Sequence variants of a minibinder against an HTH cro/C1-type domain-containing protein

The target was an HTH cro/C1-type domain-containing protein.

Target sequence: MKSLKQFKEEQMKDADFVKEYEDIQPELDVIRAIVEARTSQNMTQKELAERTGINQADISKLENGTRNPSVNLLKRLAEGMGMALKIEFVPKQNI

Starting binder sequence: MKLEEFIEKTEELIRKHLPEEDFFSAIIEKPEGGKNVVFEIGKLDLMINVDRPNAVLLLLFPGKEISEETLEKAKKLHDEVEKLHKKYIEEQ

Structure prediction before any mutation:
Amino acid sequence: MKSLKQFKEEQMKDADFVKEYEDIQPELDVIRAIVEARTSQNMTQKELAERTGINQADISKLENGTRNPSVNLLKRLAEGMGMALKIEFVPKQNI
Amino acid sequence: MKLEEFIEKTEELIRKHLPEEDFFSAIIEKPEGGKNVVFEIGKLDLMINVDRPNAVLLLLFPGKEISEETLEKAKKLHDEVEKLHKKYIEEQ
Repeated sequence: MKSLKQFKEEQMKDADFVKEYEDIQPELDVIRAIVEARTSQNMTQKELAERTGINQADISKLENGTRNPSVNLLKRLAEGMGMALKIEFVPKQNI
Repeated sequence: MKLEEFIEKTEELIRKHLPEEDFFSAIIEKPEGGKNVVFEIGKLDLMINVDRPNAVLLLLFPGKEISEETLEKAKKLHDEVEKLHKKYIEEQ
């Protein structure tokens, strides 16, 4: 446990890079949500492509971050996976 | 070394040191230009800025814990990725 605390402290030393990590979390959260939703339904990228009509290569690009999805595309993905789409804006904690 | 090769070699290091963990990767472009590559490995995020030196960050998700054995493997992974990243940067 002491080594875990020390490891966390060492990673936090580059404050600018930690801020970059925090700033990319919304993009990473979208990618994570897509990947986890698809895999939670035991679907391959090919199967999701077939259900949604979205090209499999485009699904791969969404899942590796090289393409940002529109809201309409997120809706099509959710329907293909049998899931509902919900988006929230949450307050930030104090600075 | 090209970015695709750097990513492949980083994936090999992940499989070597944390073989029990599934992972995925993402390339996140910065608004001002430049790229961060992120590997999500179980409870860990490995983030690498591929445009500047000394920019390899390995973080545990907030509120999560890992075993001491996993932590030691993660430290070795971080060290090897730093070496690979340094080589990549020097070759640009």

All structures and all effects of sequence changes were computed rather than measured.

The first mutant combined L71F and K75F in the binder's second helix, where L71 lay against target L4 and F7, and K75 against target F7. With both mutations in place, binding was expected to decrease relative to the starting design, which was retained. The mutant could not be placed on the target with confidence. Two rigid rings may have crowded this patch, but there were no reliable contacts to show it.

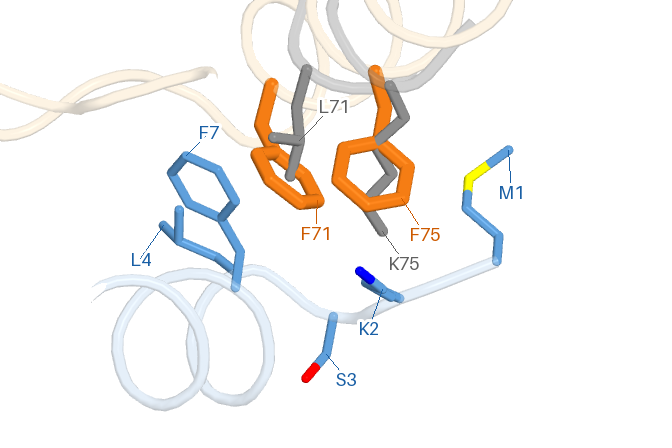
L71F and K75F near target L4 and F7, with old side chains in gray, new ones in orange and target residues in blue. The close-ups each come from a single predicted structure, whose polar contacts are dashed; a bond that most other predictions lack is treated as absent in the text.

K75M and H78Y changed the same helix, where K75 rested on target F7 and H78 only grazed target Q11. The pair left the design a stronger predicted binder and was carried forward. M75 lay against target K2 and F7, and Y78 against target F7 and Q11, although binder L71 lost touch with F7. A flexible nonpolar chain and a larger ring probably covered the target's phenyl group better, but neither mutation could be credited alone.

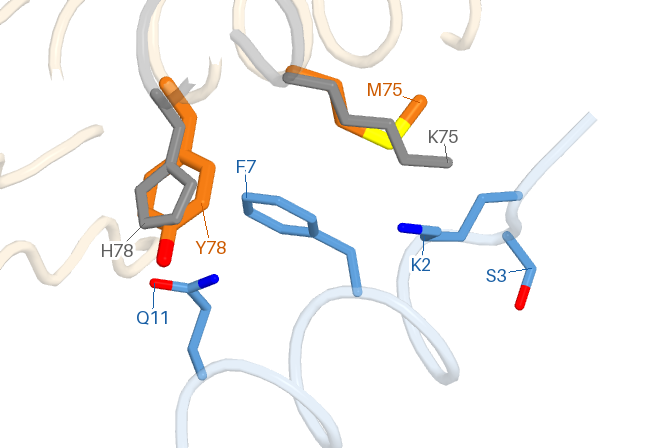
K75M and H78Y with target K2, S3, F7 and Q11.

D45N, in the third strand, replaced an aspartate that leaned on target Y21 and formed a hydrogen bond with it. Following this mutation, the binder was predicted to bind about as tightly as the best design so far, and D45 stayed. Asparagine preserved both interactions, while binder L59 gained contact with target M12. The hydrogen bond apparently did not require a charged partner.

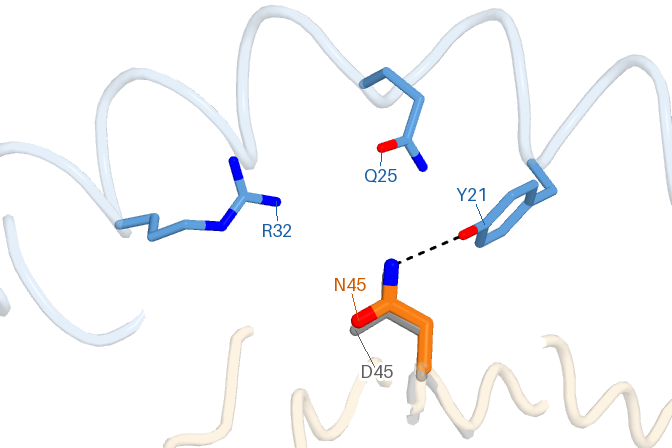
D45N with target Y21, Q25 and R32.

F61H altered a loop residue that brushed target Y21 and R32, while M75F replaced the methionine lying on target K2 and F7. With these introduced, modelled affinity fell, and neither was kept. H61 only skimmed Y21, F75 touched target M1, K2 and F7, and binder I28 lost contact with target L28. Both mutants containing F75 had now fared worse, suggesting that the ring fitted poorly there, though it was never tested alone.

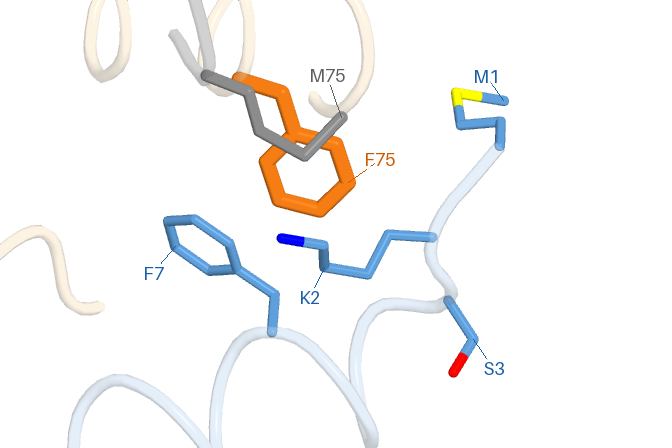
M75F with target M1, K2, S3 and F7.

K30R, in the first strand, replaced a lysine that formed a salt bridge with target E20. The binder carrying it roughly matched the best design so far in predicted binding, so lysine remained. R30 paired instead with target E27 and lay against I24. Binder L59 gained target M12, but binder M47 lost target E20, and binder R52 lost its salt bridge to target D14. The gains and losses may have cancelled.

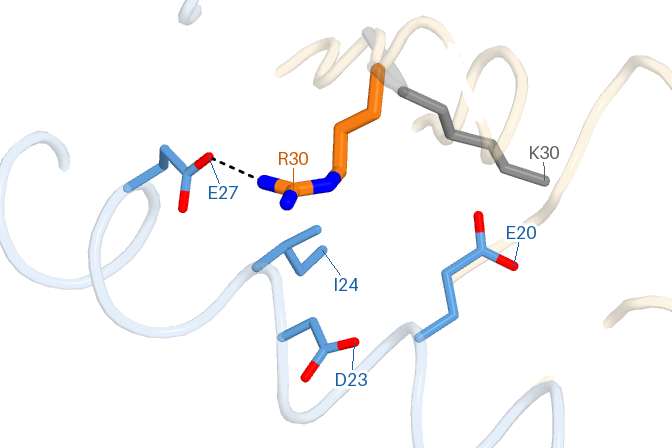
K30R with target E20, D23, I24 and E27.

The next mutant joined L58Q in the fourth strand to E72W in the second helix. L58 had touched target F7 and made a backbone hydrogen bond to target Q11, while E72 had touched target M1. Binding was expected to decrease sharply, and the pair was discarded. Q58 left F7 for target Q11 and F17, hydrogen bonding to the Q11 backbone, and W72 met target L4. Neighboring contacts shifted too, with binder L59 taking over the former interactions of L58. Losing a nonpolar anchor may have displaced the strand, although the tryptophan could also have contributed.

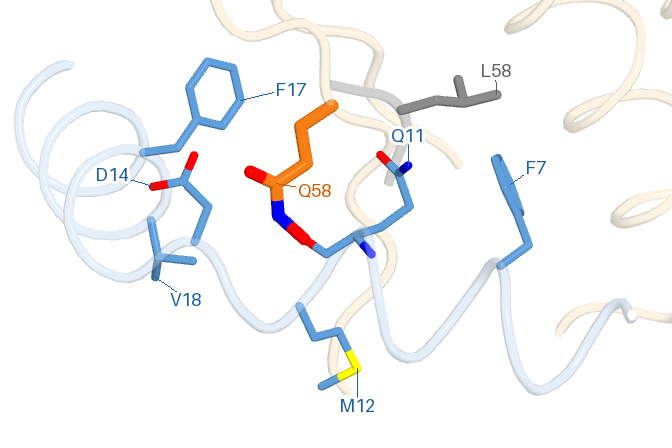
L58Q with target F7, Q11, F17 and their neighbors.

E72A shortened the helix residue beside target M1. It left the design about as good a binder in the prediction and was not adopted. Alanine still reached M1, which suggested that the glutamate's charge and length added little.

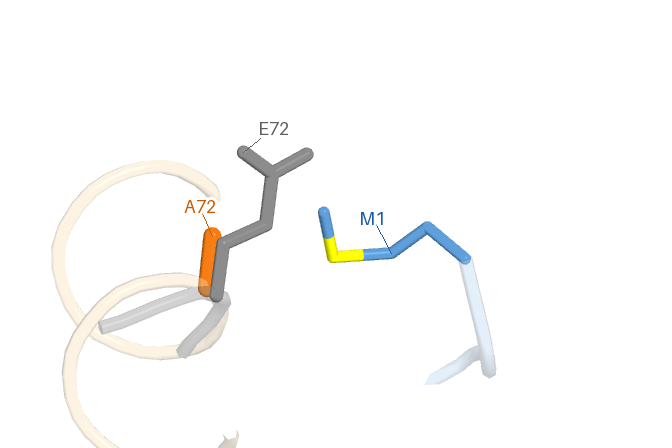
E72A with target M1.

F61R replaced the loop phenylalanine that made only glancing contact with target Y21 and R32. Following this mutation, the binder was predicted to bind more tightly, and R61 joined M75 and Y78 in the best design so far. The local contacts did not explain the gain, since R61 sat near the like charge of target R32. Elsewhere binder L59 gained target M12 and binder I28 lost target L28, but both shifts had also appeared in mutants that brought no improvement.

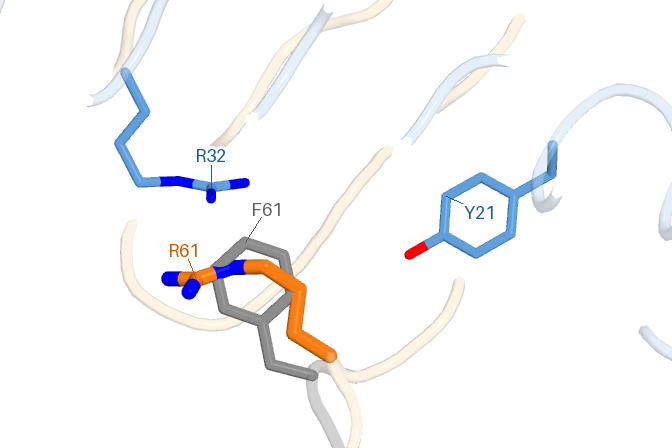
F61R with target Y21 and R32.

Y78E removed a ring that lay against target F7 and Q11 and by now also hydrogen bonded to Q11. With glutamate introduced, computed affinity fell, so tyrosine stayed. E78 made no lasting contact with the target. Binder L57 lost target Q11 and Y21, and the backbone hydrogen bond to Q11 passed from binder L58 to L60. This single mutation supported a role for the tyrosine, probably in covering F7 and keeping Q11 aligned with the fourth strand.

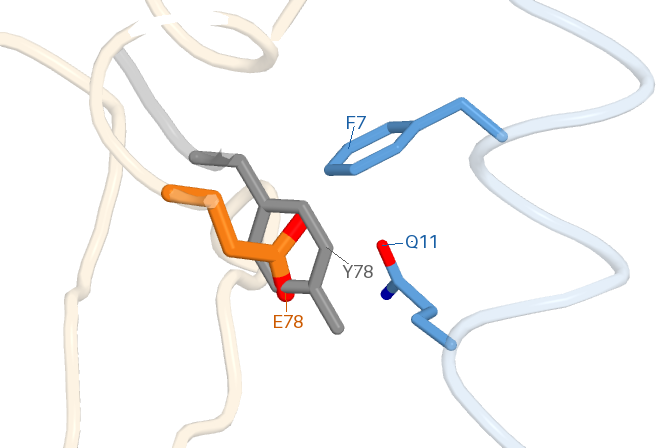
Y78E with target F7 and Q11.

K30R was then tried in the design containing R61, where K30 still paired with target E20. This binder performed about as well as the best design so far in predicted binding and was set aside. R30 again reached target I24 and E27 and added a hydrogen bond to the backbone of target D23, while binder I28 lost E27. Arginine seemed to exchange one set of interactions for another of similar worth.

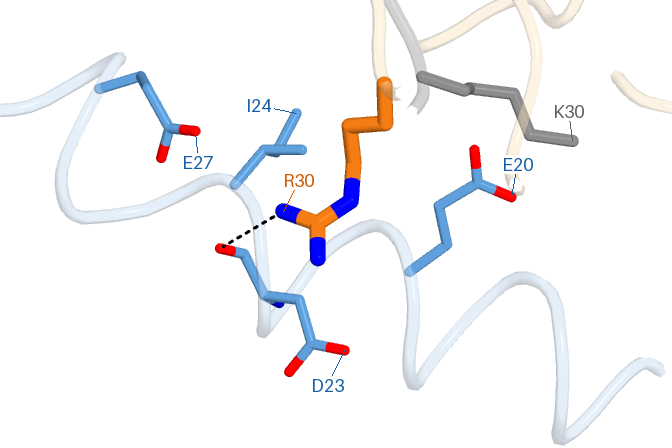
K30R beside target E20, D23, I24 and E27.

Another mutant coupled K30R with A55S, changing both the lysine paired with target E20 and a loop alanine resting on target F17. Taken together, these were expected to decrease binding, and neither was retained. R30 now only brushed target D23 and I24, S55 stayed on F17, and binder L59 lost target M12. Because K30R alone had been neutral, serine or the combination was the likely cause. A hydroxyl may suit the F17 ring less well than a plain methyl group.

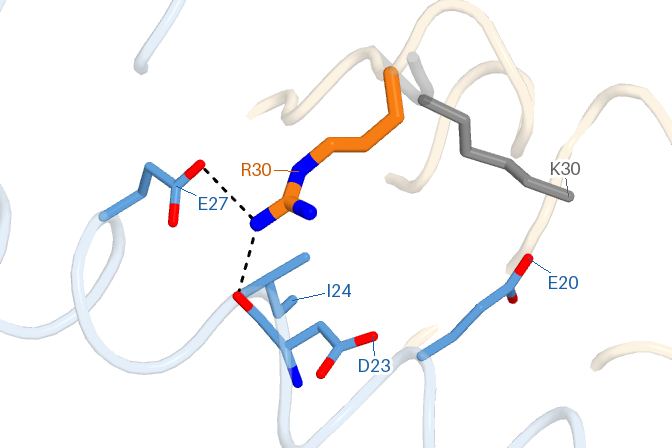
K30R among target E20, D23, I24 and E27.

L71Y and E72I altered adjacent helix residues, the first touching target S3 and L4 and the second target M1. They left an about equally good predicted binder and were not carried forward. Y71 reached target L4, F7 and K8, and binder M75 gained L4, but I72 hardly met M1. Binder M47, R52 and L59 lost interactions with target I24, E20 and Q11, respectively. A ring could apparently fit at position 71, with local gains perhaps offset farther away.

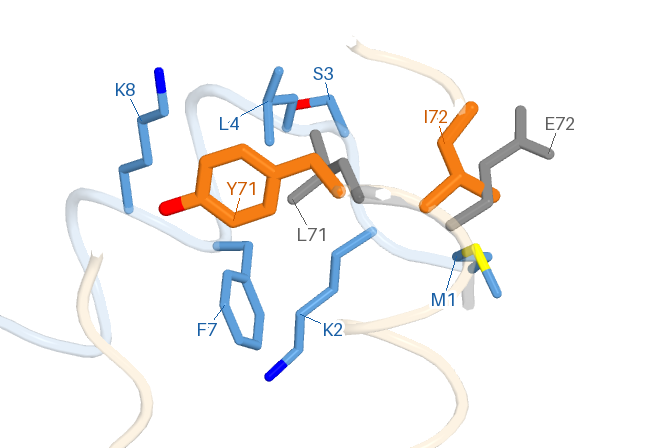
L71Y and E72I with target M1, S3, L4, F7 and K8.

N49T changed a third-strand residue lying on target F17, and L59M a fourth-strand residue touching target Q11, M12 and Y21. With both introduced, predicted affinity fell, and the mutant was dropped. T49 traded F17 for a hydrogen bond to target E20, while binder N36 lost its own bond to E20. M59 no longer reached M12, and binder L57 lost target Q11 and V18. New contacts elsewhere apparently did not make up for the looser fit here, though the two mutations could not be separated.

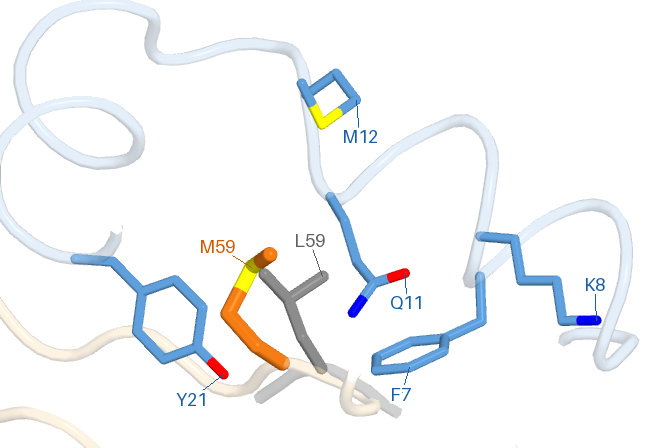
L59M with target F7, K8, Q11, M12 and Y21.

A55Y and L58F enlarged the alanine on target F17 and the leucine that touched target F7 and bonded through its backbone to target Q11. Following these mutations, the binder was predicted to bind far less tightly, and both were rejected. Y55 kept F17 and added a hydrogen bond to target D14, while F58 preserved the leucine's interactions. The contacts therefore did not explain the loss, though strain from the added bulk was one possibility.

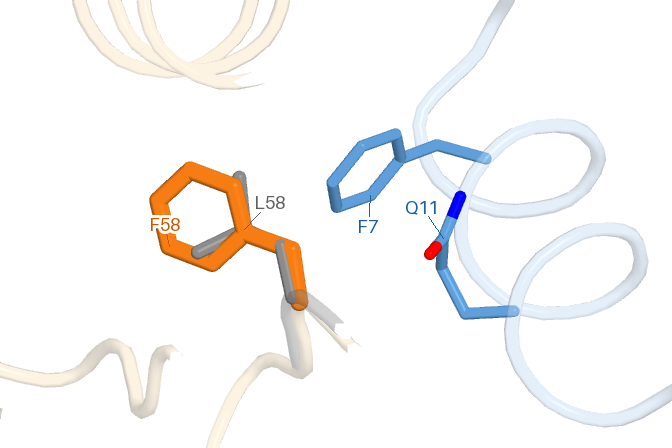
L58F with target F7 and Q11.

R52L replaced a loop arginine that formed a salt bridge with target E20, and L71M the leucine against target S3 and L4. The binder carrying them fell far short of the best design so far in predicted binding and was not kept. No dependable arrangement of the complex emerged. Removing a positive charge near the target's acidic residues may have mattered, but the L71Y and E72I mutant had lost the same bridge at no net cost, and an effect of methionine could not be excluded.

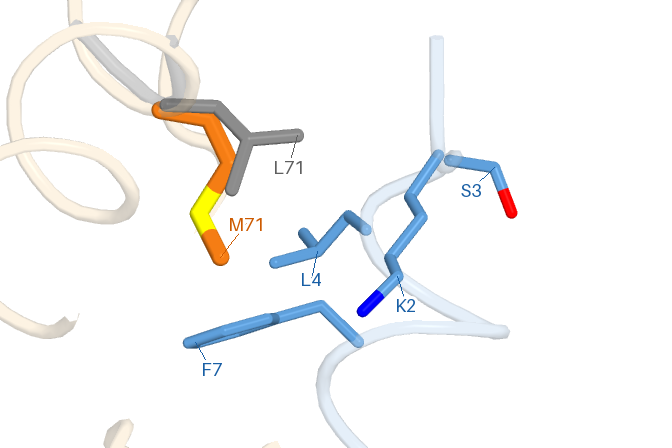
L71M, overlaid on the earlier design's pose, with target K2, S3, L4 and F7.

G33K and E40I both lay in the second strand. G33 had no consistent partner, whereas E40 rested on target R32 and formed a salt bridge with it, close to the like charge of target E36. With this pair, binding was expected to increase, and both were kept. K33 touched target E20, and I40 remained against R32. Binder D45 took up a salt bridge with R32, binder R61 settled against it, and binder K30 switched from target E20 to E27. Relief of repulsion near E36 and added positive charge near E20 were both plausible reasons, but neither was isolated.

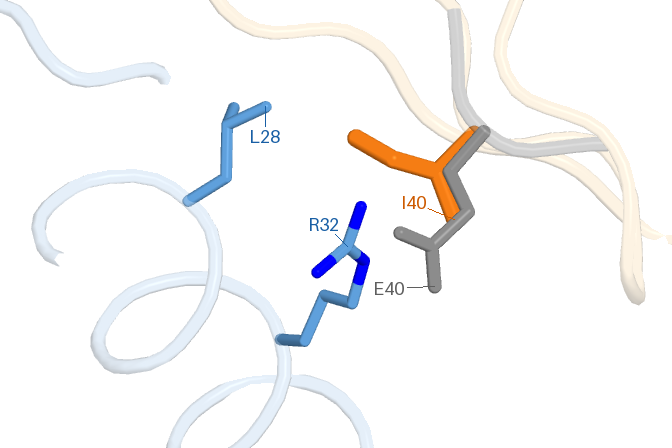
E40I with target L28 and R32.

The best design overall carried G33K, E40I, F61R, K75M and H78Y. It had a confidently modelled interface and was predicted to bind far better than the starting design.

Final binder sequence: MKLEEFIEKTEELIRKHLPEEDFFSAIIEKPEKGKNVVFIIGKLDLMINVDRPNAVLLLLRPGKEISEETLEKAMKLYDEVEKLHKKYIEEQ

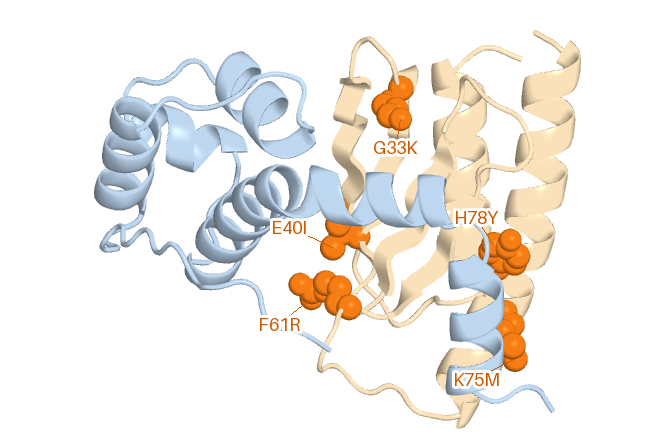
The whole final complex, with the target in pale blue, the binder in pale orange and side chains that differ from the start as orange spheres.

The predictions favored a binder that covered the target's nonpolar helical surfaces with a sheet and a flanking helix. Binder L58, L71, M75 and Y78 surrounded target F7, with a flexible nonpolar chain at 75 and tyrosine at 78 the best combination tried. Binder M47, N49, A55, L57 and L59 covered the stretch from target Q11 to Y21, including F17. Binder F24, I28 and V38, which were never varied, extended the nonpolar contact from target I24 to V35. Backbone hydrogen bonds from binder I27 to target N64 and from binder L58 to target Q11 probably helped align the sheet.

Around this core, the predictions favored basic binder residues at 30, 33 and 52, facing target E20 and E27, and a hydrogen-bonding side chain at 45 for target Y21. Near target R32 and E36, the preferred design had a nonpolar residue at 40 and, for no evident reason, arginine at 61. Position 72 tolerated alanine, and 30 accepted lysine or arginine. The clearest change to avoid was glutamate at 78. On the less certain evidence of paired mutations, the predictions also disfavored phenylalanine at 75, polar or aromatic replacements for A55 and L58, N49T with L59M, and R52L with L71M.